# Fitting a minibinder to Abitram, mutation by mutation

One glutamate stands out on this patch of Abitram, a protein from Meloidogyne. The strands running through the site offer mostly leucine, valine and isoleucine, and it is their only acidic side chain. Our starting point is a helical minibinder of 69 residues.

Target sequence: MNPPIYPSYIERTFNSFTLVNNPGIRYLKHPTGVIILTLSSDHELIKNKETLKIVSINWNIPGKKKNGEKDRSKLEVNGKGKKGGLQLMPDTRICIIKDDNGCEYTIRAGLKAILLEVNSERLNNNPNLIVDAVDNHGFVAILIVPNSS

Starting binder: MSIEEEMLRLFLRYKRDGLDYLHFRARLTAFAFRVERSGGRGVSERQRRMRAQLLRRALEEAERRRRRR

Predicted structure:
């Protein structure tokens, strides 16, 4: 009930939204057209961050849809599948998070987009940033939706 | 203006103007995406990769200085 009456830098800079088909995920649309994907406050890992630790984040998702991609974390480095990035469908998995109880949480794109990069290097070194720094270094990925304005 | 100069300007704005990290990341990523799509015909693959490495190094340096104080 008592959020700040003035906007945060996130609110000043981005158009923030969520999608019903992808609960627990927040999208931050920047004026340049890119979208930063983060966990939202409704995500189970955020709600339980006092009692759960994240032990790993796996970016190498086997291709269930036969257009399976190798390691997502290699996307921006080599650019081999780099016709401007990896094409995402709403159900495309970006990563799988594992907590210290062995539970797994799949992060999906939630919309059709092009994956420009993932925050794998930073999050592999410090996975808990994904819940501890959602407005900063703990973002998940950066996307762009073609023809979005 | 060269790609190196644009990257340096973004880095200096990050330091000087106090840009929020995600705002800086968004601009950097959008800039790199435009360079990848539009610059391929007159710019060699090697030059494009070299420019992308400079961008990455500038970001890493900014982060190192922020954490180190």

Every structure and outcome here is computed, and none comes from a binding measurement. Mutations are always in the binder, and each variant is compared with the parent, the best design up to that point.

## 1. Positions 20, 25, 27 and 33

Problem: What happens with D to A at position 20, R to Y at 25, R to P at 27 and F to Y at 33?

Solution: Predicted binding is reduced. Neither the starting design nor this variant settles reliably on the target, so contacts cannot explain the result. Proline may disturb the second helix, but its effect is not isolated.

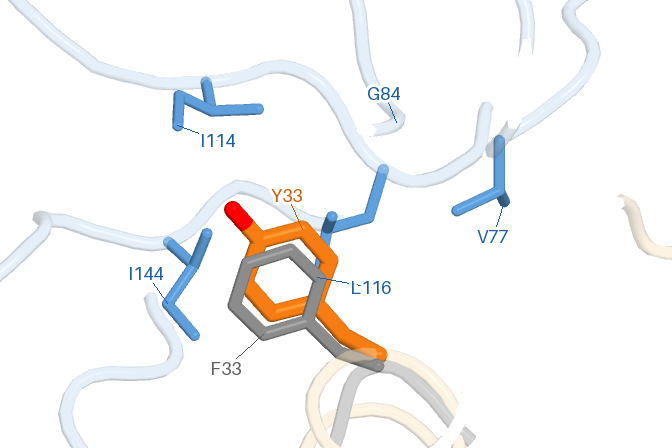
F to Y at position 33 with target V77, L116 and I144; close-ups show the old side chain in gray, the new in orange and target residues in blue. The close-ups each come from a single predicted structure, whose polar contacts are dashed; the text goes by what most predictions agree on, which may be fewer bonds.

## 2. Position 25

Problem: How does R to W at position 25 fare alone?

Solution: It is expected to hurt. A flexible cation in the second helix becomes a bulky ring system, but with both placements uncertain, the cause stays open. The starting design remains the parent.

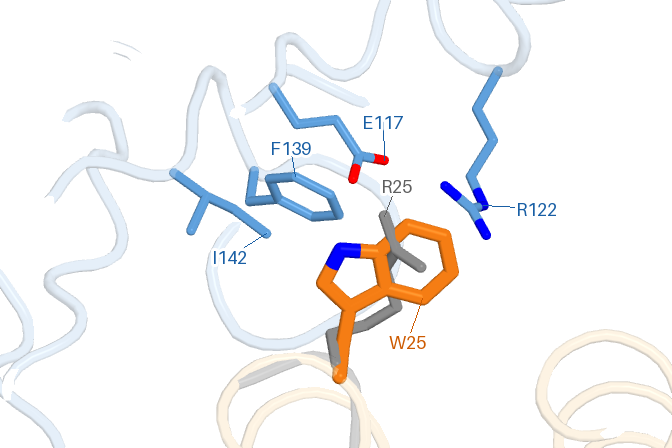
R to W at position 25 with target E117, R122 and F139.

## 3. Positions 20, 27, 36 and 42

Problem: What about D to P at position 20, R to S at 27, E to R at 36 and G to P at 42?

Solution: Predicted binding is improved, and the binder now has a definite placement. P20, in a loop, rests against target Y9. In the second helix, S27 grazes target H30 and R36 lies against target K83. P42 makes no lasting contact. The prolines may stiffen their loops, though no single mutation can take the credit. All four carry forward.

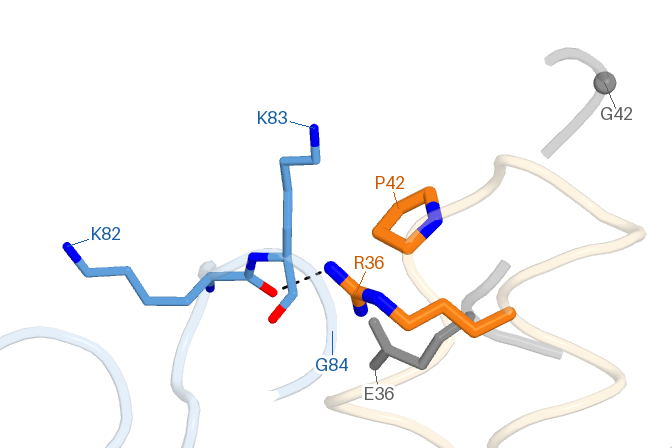
E to R at position 36 and G to P at 42 with target K82, K83 and G84.

## 4. Positions 21, 22, 25 and 26

Problem: What follows from Y to S at position 21, L to V at 22, R to V at 25 and A to N at 26?

Solution: Predicted binding is sharply reduced, and the placement becomes uncertain. In the parent, Y21 meets target N136, H137 and F139, while L22 and A26 share target F14 and I36. R25 forms a salt bridge with target E117. Shrinking three side chains and making the fourth polar probably dismantles this face of the second helix.

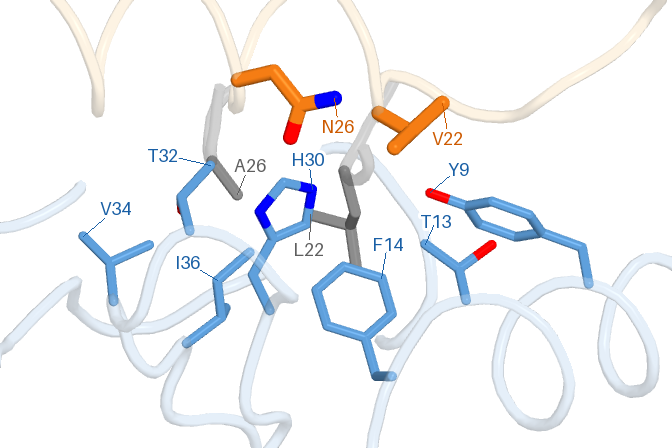
L to V at position 22 and A to N at 26, overlaid on the parent's pose, with target F14, H30 and I36.

## 5. Positions 26 and 48

Problem: What is the effect of A to R at position 26 with R to E at 48?

Solution: The pair is expected to hurt badly, leaving no dependable pose. The parent's A26 nestles against target F14, H30 and I36, whereas R48, in the third helix, has no stable contact. A long, charged side chain in the alanine's place is the likelier cause, though this is an inference.

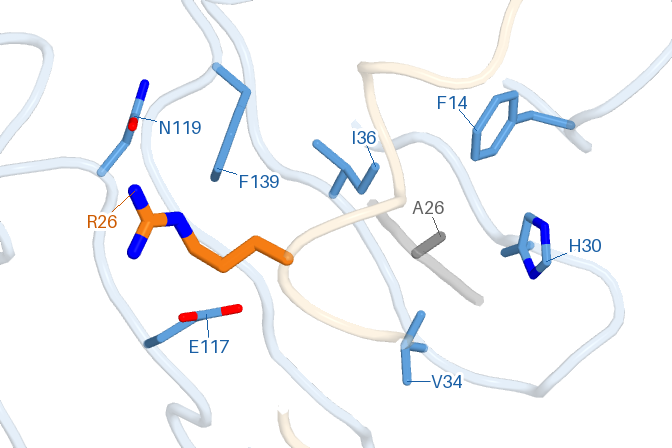
A to R at position 26, overlaid on the parent's pose, with target F14, H30 and I36.

## 6. Positions 22 and 33

Problem: How do L to F at position 22 and F to H at 33 fare?

Solution: Predicted binding is greatly reduced, with no clear docking. The parent's L22 sits among target F14, I36, D135, N136 and F139, where a rigid ring may not fit. Its F33 covers target L116 and I144, a greasy surface that may suit histidine less. Either mutation could be responsible.

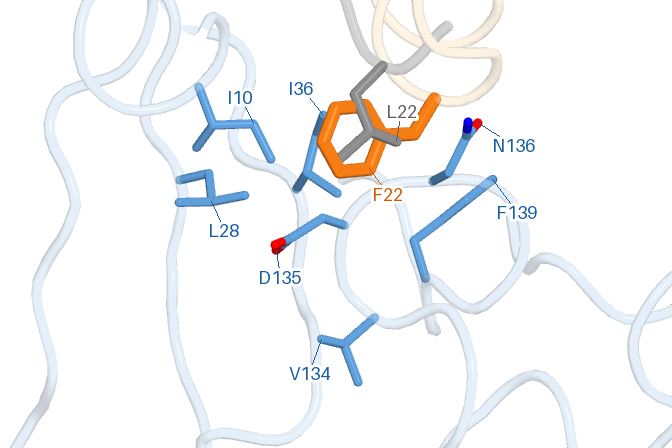
L to F at position 22 with target I36, D135, N136 and F139.

## 7. Positions 21, 23, 27 and 36

Problem: What comes of Y to W at position 21, H to K at 23, S to T at 27 and R to L at 36?

Solution: Together they are expected to hurt considerably, and the pose becomes unreliable. The parent's H23 hydrogen-bonds to target H30 and touches target Y9 and T13. Lysine may not reproduce that geometry, and tryptophan may crowd the spot where Y21 meets target H137 and F139. The blame cannot be divided.

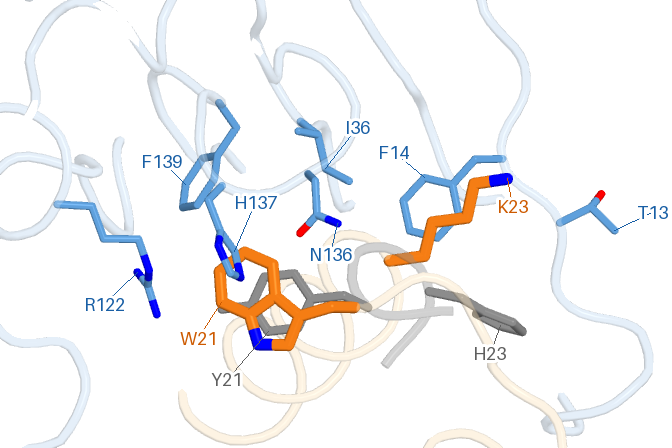
Y to W at position 21 and H to K at 23 with target T13, N136, H137 and F139.

## 8. Position 25

Problem: What does R to F at position 25 do?

Solution: Predicted binding is strongly reduced, and the binder loses its defined position. R25 pairs with target E117 and leans on target F139. Phenylalanine gives up the charge and puts a broad, stiff ring where a slender chain lay, so charge or shape could be at fault.

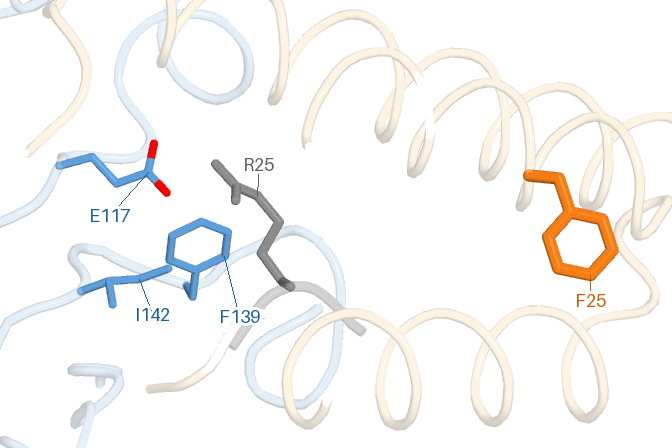
R to F at position 25, overlaid on the parent's pose, with target E117, F139 and I142.

## 9. Positions 22 and 23

Problem: What happens with L to I at position 22 and H to D at 23?

Solution: Predicted binding is greatly improved. I22 keeps leucine's neighbors, adds target I10 and makes a backbone hydrogen bond to target N136. D23 gives up target T13 but hydrogen-bonds to both target Y9 and H30, plausible partners for a carboxylate.

Nearby, binder Y21 gains contact with target R122 and trades packing against target N136 for a backbone hydrogen bond. Binder R51 loses its salt bridge to target E117. A closer fit seems likely, with the credit belonging to the pair, and both mutations are kept.

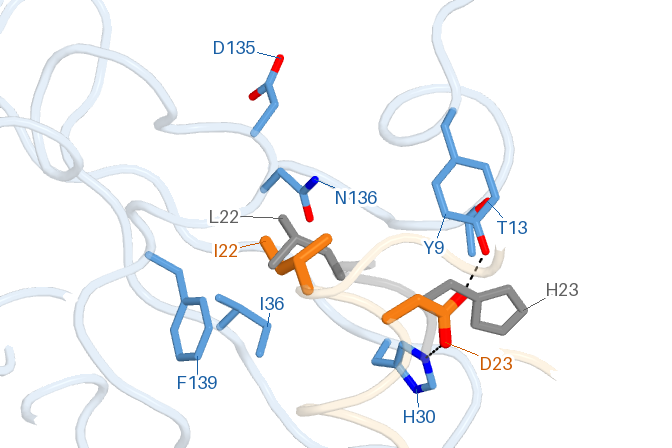
L to I at position 22 and H to D at 23 with target Y9, H30, I36 and N136.

## 10. Positions 31, 33, 51 and 69

Problem: What about F to L at position 31, F to Y at 33, R to K at 51 and R to Q at 69?

Solution: This set is expected to help. Y33 covers target L116 and I144 just as phenylalanine did, and the other three positions have no persistent target contact before or after. The contacts do not explain the gain. All four mutations join the parent.

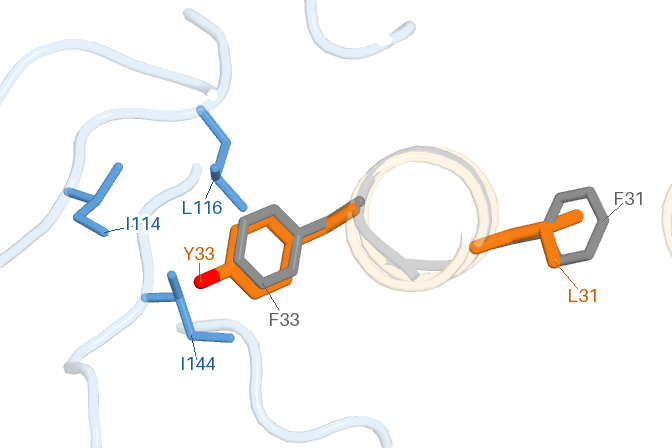
F to Y at position 33 and F to L at 31 with target I114, L116 and I144.

## 11. Position 25

Problem: How does R to E at position 25 fare?

Solution: Predicted binding is severely reduced, and no trustworthy pose remains. Besides its salt bridge to target E117 and contact with target F139, the parent's R25 hydrogen-bonds to target N119 and the backbone of target V118. Glutamate would set one negative charge beside another, so repulsion is a reasonable reading.

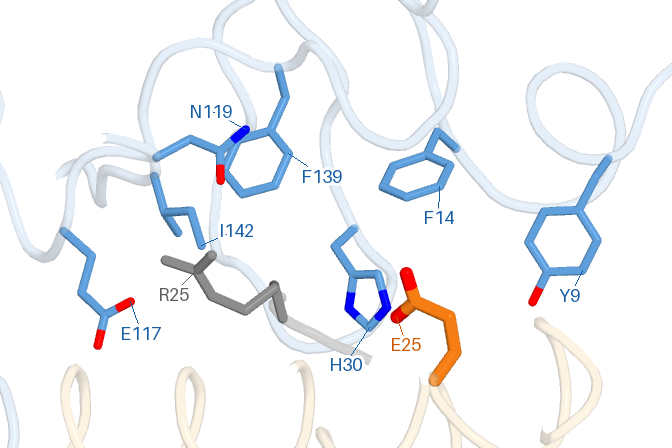
R to E at position 25, overlaid on the parent's pose, with target E117, N119 and F139.

## 12. Position 25

Problem: And R to M at position 25?

Solution: Predicted binding is essentially unchanged. M25 loses arginine's salt bridge and hydrogen bonds but still lies against target F139. The positive charge therefore looks dispensable, and phenylalanine's trouble was more likely its shape. A long, flexible side chain seems enough, provided it is not acidic. The parent keeps R25.

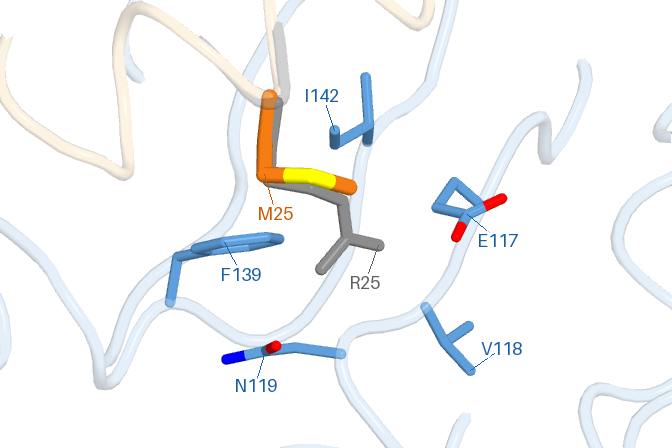
R to M at position 25 with target E117, V118, N119 and F139.

## 13. Position 26

Problem: What is the effect of A to Y at position 26?

Solution: It is expected to hurt a great deal, with the docking no longer certain. A26 holds only a methyl group against target H30 and I36. There is probably no room for a ring, a reading that also fits the earlier variants with asparagine and arginine here.

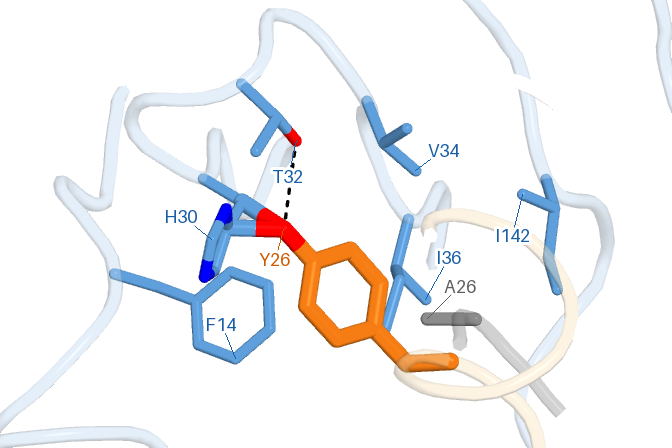
A to Y at position 26 with target H30, V34 and I36.

## 14. Position 22

Problem: What does I to T at position 22 do?

Solution: Predicted binding is much reduced, although the binder stays docked. T22 touches only target N136, giving up target I10, F14, I36, D135 and F139. The backbone hydrogen bonds from positions 21 and 22 to target N136 also go, and binder Y21 replaces Y14 in hydrogen-bonding to target R122. Threonine branches like isoleucine but seems too short and polar for this pocket.

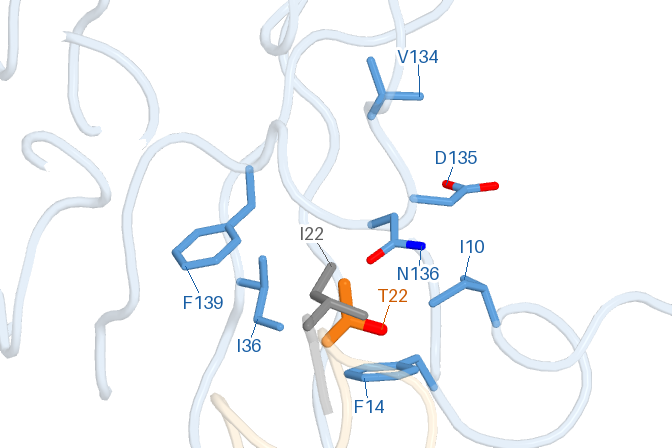
I to T at position 22 with target I10, F14, I36, N136 and F139.

## 15. Position 22

Problem: What follows from I to S at position 22?

Solution: Predicted binding is again heavily reduced, this time without a settled pose. Serine probably leaves the space between target I10, F14, I36 and F139 unfilled, and brings a hydroxyl into oily surroundings.

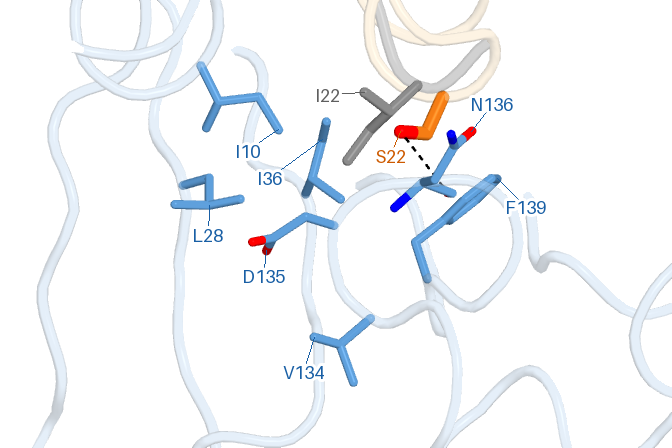
I to S at position 22 with target I10, I36 and F139.

## 16. Positions 14 and 22

Problem: How do Y to W at position 14 and I to H at 22 fare?

Solution: The combination is expected to hurt markedly, and the placement is unresolved. Tryptophan removes the hydroxyl of binder Y14, a first-helix residue that hydrogen-bonds to target R122. Histidine puts a polar ring in the pocket of I22. Earlier results point toward position 22, but the two are not separated.

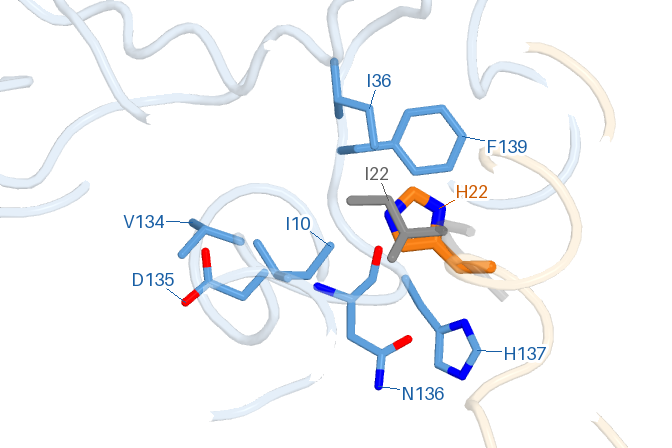
I to H at position 22 with target I10, I36, N136 and F139.

## 17. Position 43

Problem: What happens with V to A at position 43?

Solution: Predicted binding is about unchanged. Neither side chain, in the loop after the second helix, holds on to the target. Elsewhere, binder S27 gains a hydrogen bond to target H30 while I22 loses touch with target F14. The parent keeps V43.

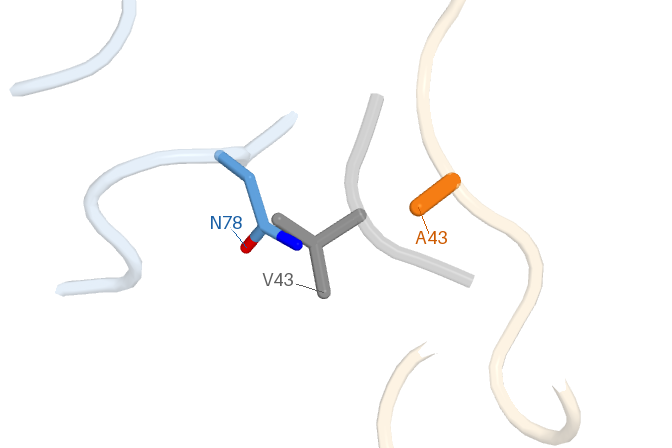
V to A at position 43 with target N78, the parent overlaid on the new pose.

## 18. Position 43

Problem: And V to L at position 43?

Solution: Predicted binding is substantially improved. L43 reaches target N78, where valine had no lasting contact. Binder R36 gains a hydrogen bond to the backbone of target K82, T29 settles against target E117, and D23 against target H30, while Y14 loses its bond to target R122. The longer side chain may help seat this end of the binder on the target's loop. The mutation is kept.

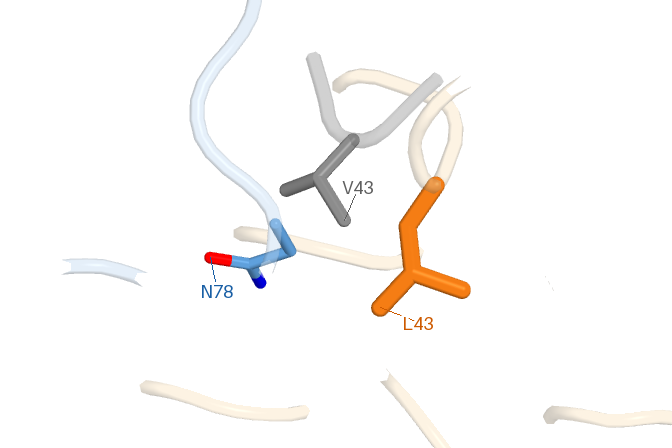
V to L at position 43 with target N78, the parent overlaid on the new pose.

## What this target wants

The best design combines the mutations of variants 3, 9, 10 and 18. Its predicted binding is greatly improved over the start, and its interface is modelled with confidence.

Final binder: MSIEEEMLRLFLRYKRDGLPYIDFRASLTALAYRVRRSGGRPLSERQRRMKAQLLRRALEEAERRRRRQ

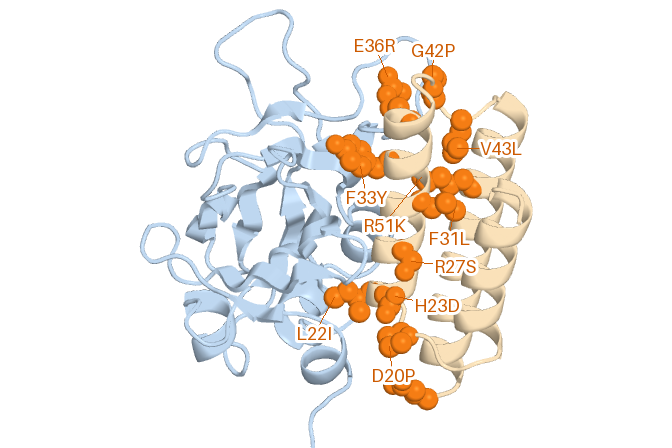
The final complex, with the target in pale blue, the binder in pale orange and side chains that differ from the start as orange spheres.

The predictions favor an interface built on the binder's second helix. Position 22 wants a medium aliphatic side chain, with isoleucine filling the pocket of target I10, F14, I36 and F139. Position 26 favors tiny alanine against target H30 and I36. Position 25 takes a long, flexible chain over target F139, with arginine and methionine about equal.

Around this core, binder D23 hydrogen-bonds to target Y9 and H30, Y21 lies against target R122, H137 and F139, and Y33 covers target V77, L116 and I144, though none is tested alone in a docked design. At position 43, the predictions favor leucine's reach to target N78, while R36 bonds to the backbone of the same target loop. The third helix adds support, with K51 pairing with target E117 and L59 resting on target E121 and R122.

The predictions argue against small polar residues at 22, aromatic or acidic ones at 25, and bulk at 26. Rings at 22 also look unpromising, although they appear only alongside other mutations.